# Minibinder design against the Ligilactobacillus minor capsid protein

Target, the minor capsid protein from Ligilactobacillus: MIDLEERLQEAITSANLDLPTELYSGYLSGLDTPELRLMLLPGSQTIEEDMVGNKTRQFLAEVRMRDDDESRIQDTLYKIASFLDSEAFNLQSGNSSFTFTDLTITDFPHLIYADEGGKLIYTLDFSLTVDTYANGKD

Starting binder: SYPPLTLEQFRILIRYLVENEGMSSQEAFQYAFKVMLERRRGRNYDEEFMEEAERRLQAALAAAEAAQ

The predicted pose of the binder on its target:
């Protein structure tokens, strides 16, 4: 019961970034513009594990934005990326399920979809490294 | 290390790269985003990239000033 995605969504939403729409978790519905979604990808990579089962784990995450105004997408993803990459960025679990260690923006955000109706989707991809504990809450 | 690239500088750089250097909007955005990341990497930044990036940013700011 790791609450990493929930804390990440709350952190971005609470950062006063003047986002053009609400950030929700999940997949883009394709029904609205602008539409902004956060998803923590299923699975994680265990980087280290100690003798009692404490782990350092890496999660992959994405923020995707759908809009017909490309400048608004680029401005929005720049603002989110700047917040995520800031020295002050931190996440704190609400149920002691993880300790946040690091966030890395590893790929340049880029266009992944364009249609004849002028709708565009960009993705911002990053990783989060956390510690989890063998006797911690799931 | 370099100071953060402001949103306005980011917009100005993209416009310059599209209008004056023939990049697509997507290419210009990726370039400007790389500039943002490299400016925050401390000693790990690519010096040749950053020298060119600072030259382009200065040119972009000059072009924006001239267009007002």
């Amino acid at each position: 019961m790791i609450d990493l995605e929930e804390r990440l969504q709350e952190a971005i939403t609470s950062a006063n970034l003047d986002l053009p729409t609400e950030l929700y978790s999940g997949y883009l519905s394709g029904l609205d513009t602008p539409e902004l979604r956060l998803m923590l990808l299923p699975g994680s990579q265990t980087i280290e594990e100690d003798m009692v089962g404490n782990k350092t784990r890496q999660f992959l995450a994405e923020v995707r934005m759908r809009d017909d105004d490309e400048s608004r997408i680029q401005d929005t993803l720049y603002k989110i990326a700047s917040f995520l990459d800031s020295e002050a960025f931190n996440l704190q679990s609400g149920n002691s399920s993880f300790t946040f260690t690091d966030l890395t923006i590893t790929d340049f955000p880029h266009l992944i979809y364009a249609d004849e109706g002028g709708k565009l989707i960009y993705t911002l991809d990053f990783s989060l490294t956390v510690d989890t504990y063998a006797n911690g809450k799931d | 290390s370099y100071p953060p690239l402001t949103l306005e500088q980011f917009r100005i750089l993209i416009r310059y790269l599209v209008e004056n250097e023939g990049m697509s909007s997507q290419e210009a955005f990726q370039y400007a985003f790389k500039v943002m990341l490299e400016r925050r990497r401390g000693r790990n930044y690519d010096e040749e990239f950053m020298e060119e990036a600072e030259r382009r940013l200065q040119a972009a700011l000059a072009a924006a000033e001239a267009a007002q």

All structures and binding effects described here are predicted, and none are measured.

## The contact faces of helices 1 and 2

For binding to the target, the first step, Leu7→Trp + Gln26→Ser, is predicted to be very harmful. In the starting binder, Leu7 on helix 1 rests against the target's Asp75, Tyr78 and Lys79, while Gln26 on helix 2 hydrogen-bonds to target Glu70 and touches Leu111. The variant has no reliable pose. Tryptophan may be too bulky here, but the two changes cannot be separated.

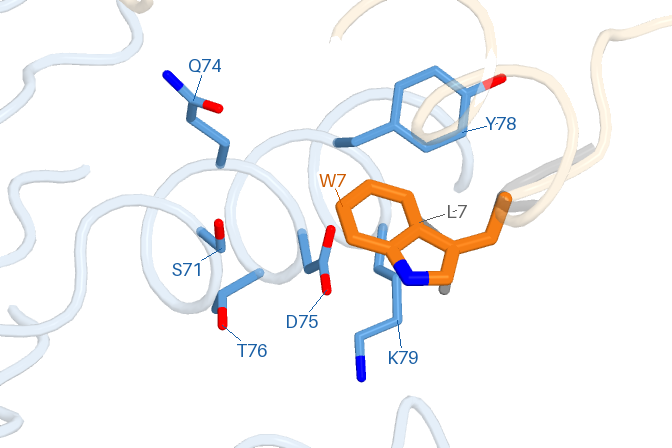
Leu7→Trp, laid onto the earlier pose, with the old side chain gray, the new one orange, and target residues including Asp75, Tyr78 and Lys79 blue. In every panel, a dashed line is a polar contact in that particular model; the text follows the consensus of the predictions, so the two can differ.

Predicted affinity following Leu5→Asn + Phe29→Leu turns out much lower. Leu5, in the binder's first loop, bonds through its backbone to target Tyr78, and Phe29 on helix 2 sits among the target's Gln74, Pro109 and Tyr122. The new contacts are uncertain, though leucine plausibly fills that space less well than a flat ring.

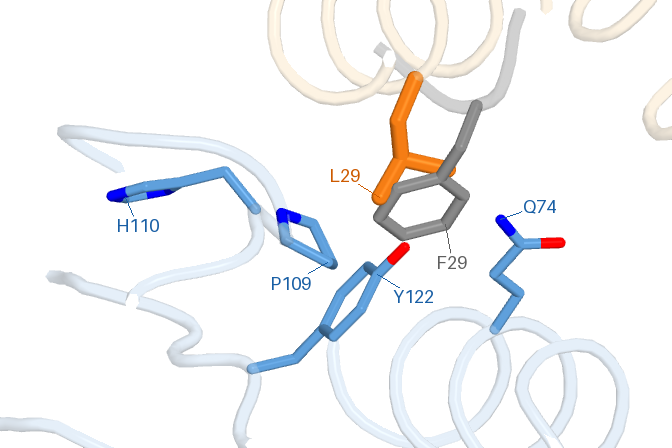
Phe29→Leu with the target's Gln74, Pro109, His110 and Tyr122.

With Leu5→Val + Leu7→Phe in place, the binder is expected to underperform the starting design. Both original leucines contact target Tyr78, and the variant cannot be placed with confidence. The replacements are still hydrophobic, which suggests that shape matters at one or both positions.

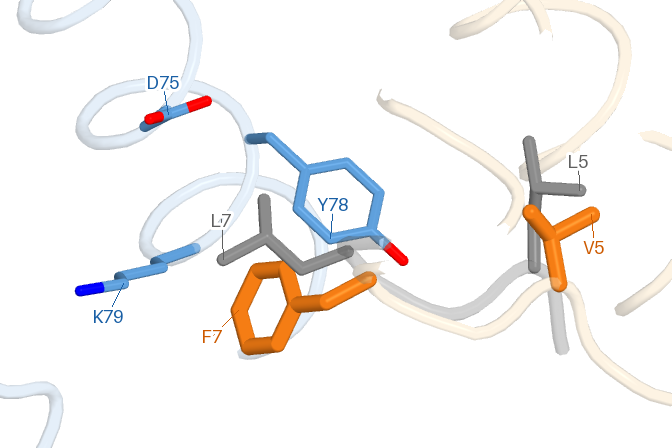
Leu5→Val + Leu7→Phe with the target's Asp75, Tyr78 and Lys79.

Modelling Phe29→Asn + Phe33→Tyr against the target places it far below the starting design. The binder's Phe33 lies one turn from Phe29, on a nonpolar patch formed by target Ala81, Ile105, Phe108 and Pro109. No dependable pose emerges. Both changes add polar groups that could be costly to bury.

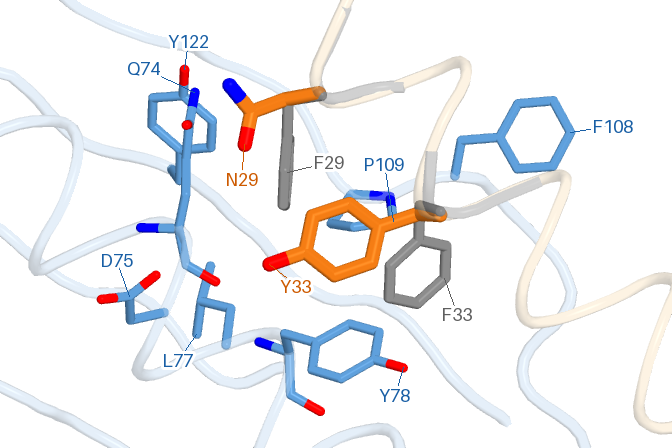
Phe29→Asn + Phe33→Tyr, laid onto the earlier pose, with target residues including Gln74, Phe108, Pro109 and Tyr122.

Next comes Ser25→Lys + Phe29→His, and the predicted outcome is a large loss of affinity. Ser25 on binder helix 2 hydrogen-bonds to the target's Glu70 and Gln74. Lysine is much longer than serine, and histidine is smaller and more polar than phenylalanine. Either could disturb the fit around target Gln74, but the pose is too uncertain to tell.

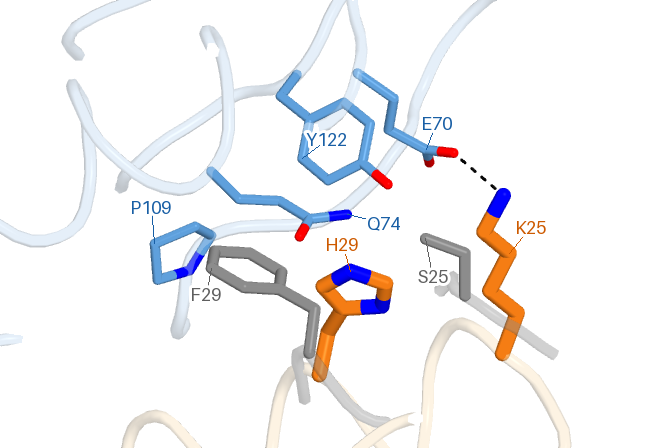
Ser25→Lys + Phe29→His with the target's Glu70, Gln74, Pro109 and Tyr122.

For binding, Leu7→Trp + Leu37→Phe is computed to be harmful. Leu37, late in binder helix 2, leans on target Phe108. A phenylalanine might in principle stack with that ring, but no trustworthy pose supports this, and either larger side chain could crowd the interface. The starting binder remains the best design so far.

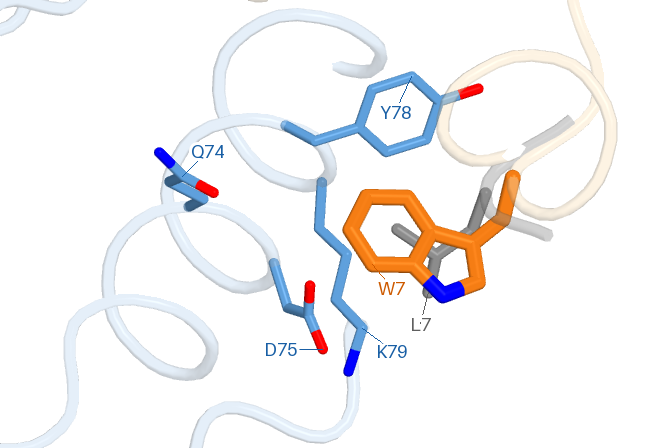
Leu7→Trp with the target's Gln74, Asp75, Tyr78 and Lys79.

## Helix 3 and the two contacting helices

Predicted affinity following Leu61→Glu turns out much higher. Position 61 lies on binder helix 3, where neither residue makes steady contact with the target. Elsewhere, the binder's Phe10 now reaches target Gln74, and its Arg40 lies against target Asp85 and bonds to that residue's backbone. Binder Gln26 lets go of target Glu70 and Leu111. The effect is presumably indirect, perhaps through how the helices settle, and the contacts do not establish a cause. Glu61 is carried forward.

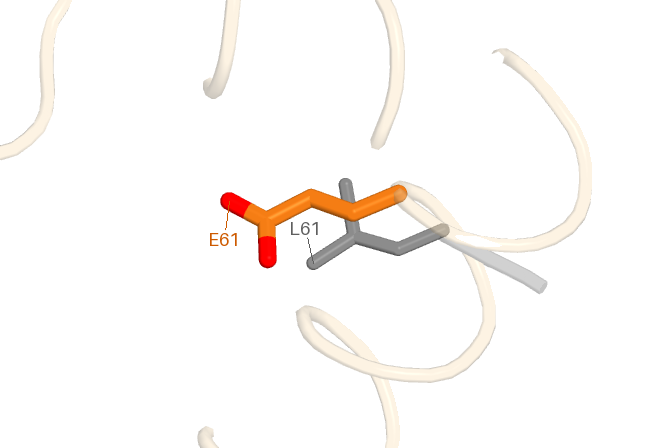
Leu61→Glu, with no target residue close enough to draw.

With Gln30→Leu in place, the binder is predicted to underperform the best design so far. Gln30 on helix 2 touches target Phe108 and hydrogen-bonds to the backbone of target Pro109. Leucine keeps the Phe108 contact, but its side chain cannot form the bond. That likely explains the loss, which comes even though binder Gln26 regains contact with target Leu111.

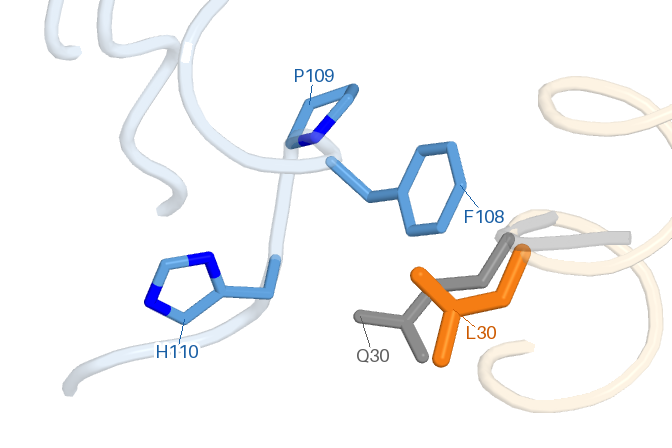
Gln30→Leu with the target's Phe108, Pro109 and His110.

Modelling places Arg11→His + Met36→Tyr far below the best design so far. Arg11 on binder helix 1 forms a salt bridge with target Asp75, and Met36 on helix 2 covers target Tyr78 and Ala81. The variant's pose is unresolved. Histidine, short and mostly neutral, would probably give up the bridge, while tyrosine may not adapt as flexible methionine does.

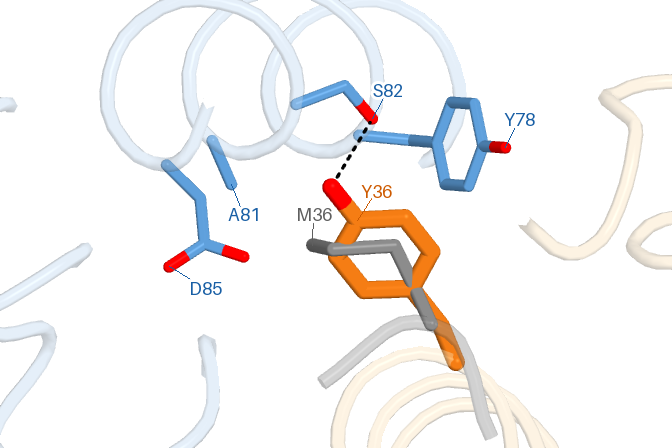
Met36→Tyr with the target's Tyr78, Ala81, Ser82 and Asp85.

For Leu7→Tyr + Lys34→Tyr, the predicted outcome is a large loss of affinity. Before this step, the binder's Leu7 touches target Asp75 and its Lys34, on helix 2, lies against target Phe108. Without a credible pose for the variant, neither change can be singled out, although a ring at position 7 again accompanies a loss.

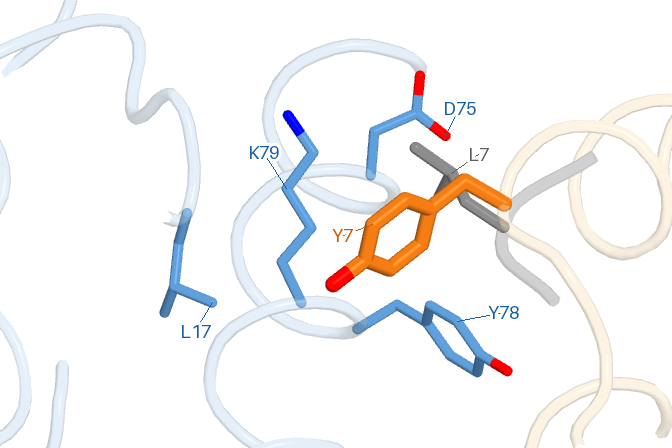
Leu7→Tyr with the target's Leu17, Asp75, Tyr78 and Lys79.

For binding to the target, Phe10→Trp is predicted to be very harmful. Phe10 on binder helix 1 nestles against the target's Gln74 and Tyr78. Tryptophan keeps Tyr78 and adds a hydrogen bond to target Asp75, but loses Gln74. The larger ring seems to fit this stretch of target helix less well, and the extra bond does not compensate.

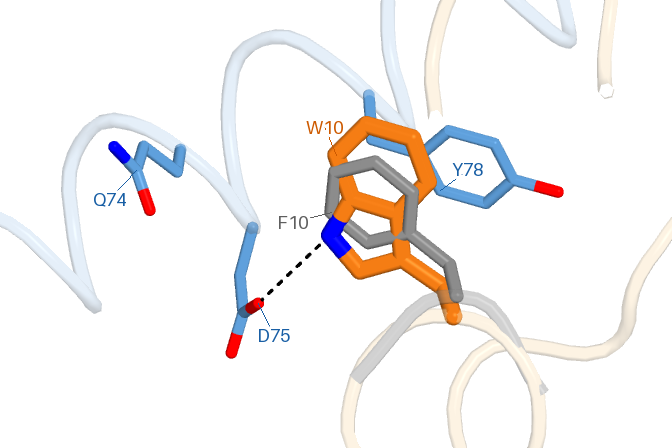
Phe10→Trp with the target's Gln74, Asp75 and Tyr78.

Computed affinity following Gln26→Ser turns out lower. In the best design so far, Gln26 only grazes the target's Leu111 and Tyr122. Serine does settle against Leu111, but binder Gln30 loses its bond to the target's Pro109 backbone while gaining contact with His110, and binder Met36 leaves target Ala81. The cost may come from these shifts along helix 2.

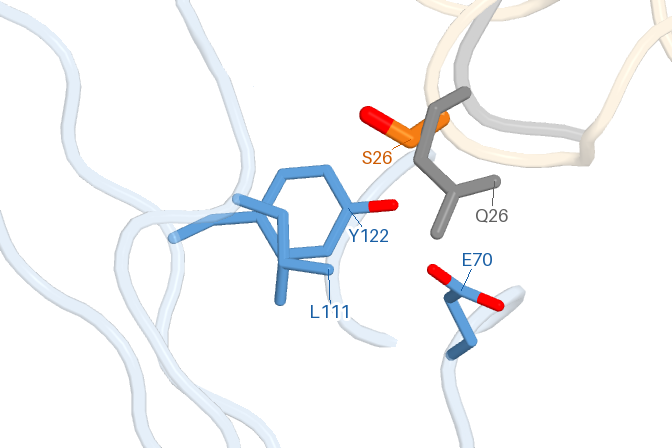
Gln26→Ser with the target's Glu70, Leu111 and Tyr122.

With Ser25→Lys in place as a single change, the binder is expected to fall far short of the best design so far. Serine's hydrogen bonds to target Glu70 and Gln74 give way to a lysine that lies against Glu70, bonds to target Ser71 and holds Gln74 through its own backbone. Binder Gln26 also recovers its contacts with target Glu70 and Leu111. These contacts do not readily explain so large a loss, though a small side chain may allow a closer fit.

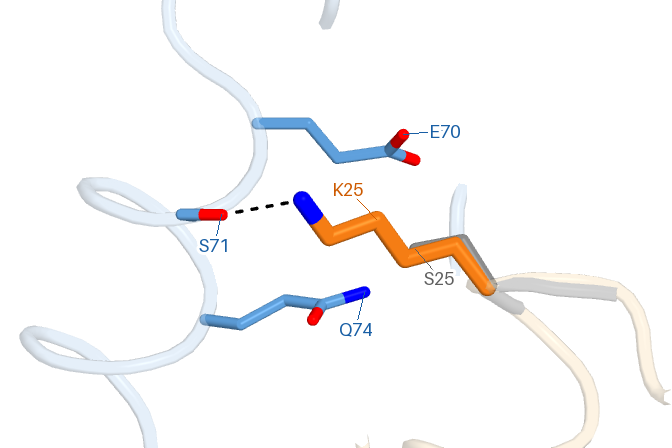
Ser25→Lys with the target's Glu70, Ser71 and Gln74.

## The loop after helix 2 and the hydrophobic contacts

Modelling Asn44→Asp + Met50→Asn places it above the best design so far. Position 44 is in the binder's loop and position 50 on helix 3, and neither holds a steady target contact before or after. Elsewhere, the binder's Leu7 gains a backbone hydrogen bond to target Tyr78, its Ile14 reaches target Gln74, and its Met36 loses target Ala81. Helix 1 may be seated better, but neither change can be credited alone. Both are carried forward with Glu61.

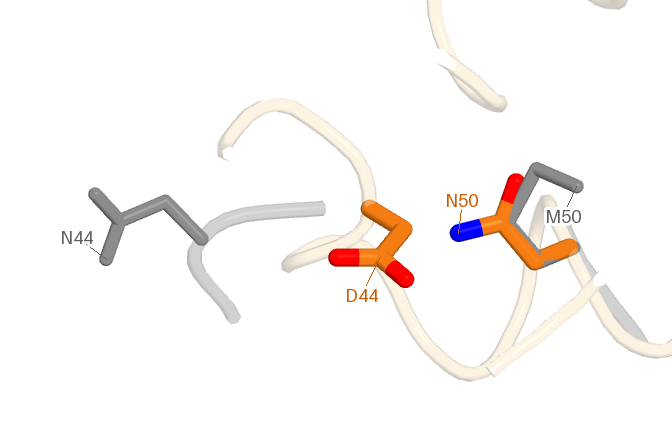
Asn44→Asp + Met50→Asn, with the old binder laid onto the new pose and no target residue close enough to draw.

The next step is Leu37→Ile + Arg40→Pro, with essentially no change in predicted affinity. Isoleucine keeps leucine's contacts with target Ile105 and Phe108 and adds Asp85. In the loop, proline gives up arginine's hydrogen bonds to target Ser82 and its salt bridge with Asp85. Binder Glu38 gains contact with target Phe108 as binder Gln30 loses it, and binder Ser25 drops its bond to target Gln74. New packing may offset the lost bonds. Neither change is kept.

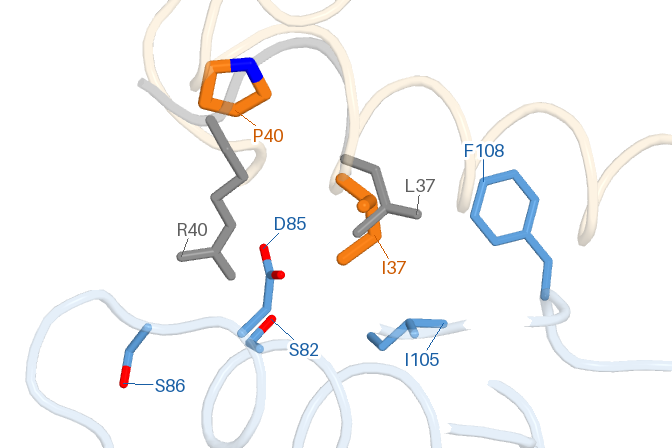
Leu37→Ile + Arg40→Pro with the target's Ser82, Asp85, Ser86, Ile105 and Phe108.

For binding, Leu7→Trp + Leu37→Phe, now made on the updated design, is predicted to be very harmful. Here the binder's Leu7 touches target Asp75 and Tyr78 and bonds to Tyr78 through its backbone, while its Leu37 meets target Ile105 and Phe108. Again the variant has no reliable placement, consistent with at least one site being too tight for a ring.

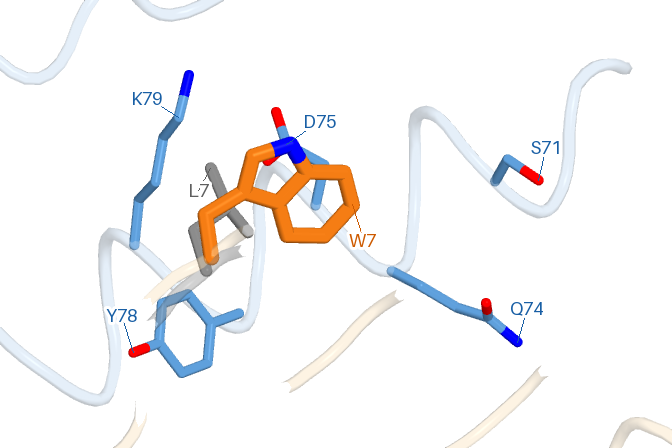
Leu7→Trp with the target's Ser71, Gln74, Asp75, Tyr78 and Lys79.

Predicted affinity following Phe29→Tyr turns out much lower. The binder's Phe29 contacts target Gln74, Leu77, Pro109 and Tyr122. Tyrosine adds a hydrogen bond to the Gln74 backbone but loses Leu77. Helix 2 gains contacts elsewhere, yet on helix 1, Leu7 loses its bond to target Tyr78, and Phe10 and Ile14 both leave target Gln74. Accommodating the hydroxyl may shift the binder at the expense of helix 1.

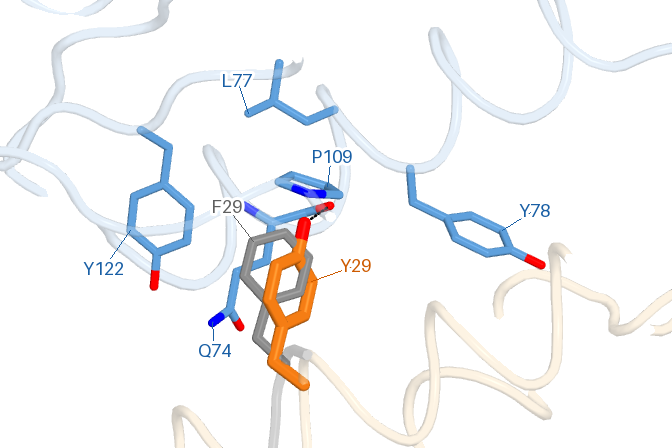
Phe29→Tyr with the target's Gln74, Leu77, Tyr78, Pro109 and Tyr122.

## The whole interface

The best design overall carries Asn44→Asp + Met50→Asn + Leu61→Glu. It is predicted to bind far better than the starting binder, and its interface is modelled with confidence.

Final binder: SYPPLTLEQFRILIRYLVENEGMSSQEAFQYAFKVMLERRRGRDYDEEFNEEAERRLQAAEAAAEAAQ

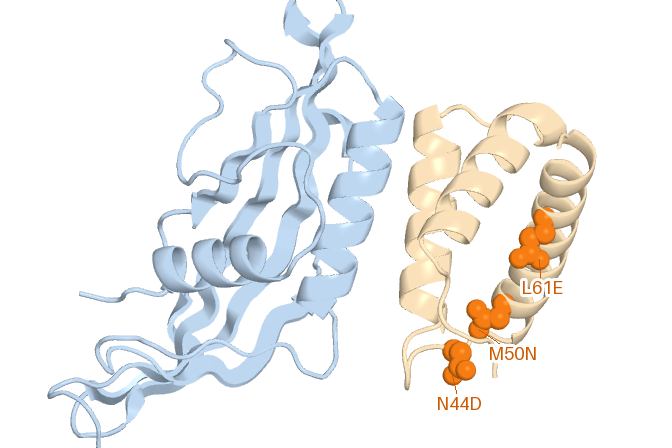
The final complex, with the target pale blue, the binder pale orange, and the side chains that differ from the start as orange spheres.

The predictions favor a hydrophobic center spanning the target's helix around Gln74 and Tyr78 and its loop at Phe108 and Pro109. Single changes support phenylalanine at binder positions 10 and 29. The binder's Leu7, Phe33, Met36 and Leu37 complete this surface, though they are probed only in paired changes.

Around that center, the predictions favor a small serine at binder position 25 for target Glu70 and Gln74, and glutamines at 26 and 30, the latter bonding to the target's Pro109 backbone. The binder's Arg11 and Arg40 pair with target Asp75 and Asp85, respectively, although Arg40 appears replaceable alongside Leu37→Ile.

The predictions argue against bulkier or more polar rings in the center, even when they add a hydrogen bond, and every variant with an aromatic residue at position 7 fares worse. They favor keeping the contact face intact and placing acidic or polar residues at noncontacting sites on helix 3 and the loop before it.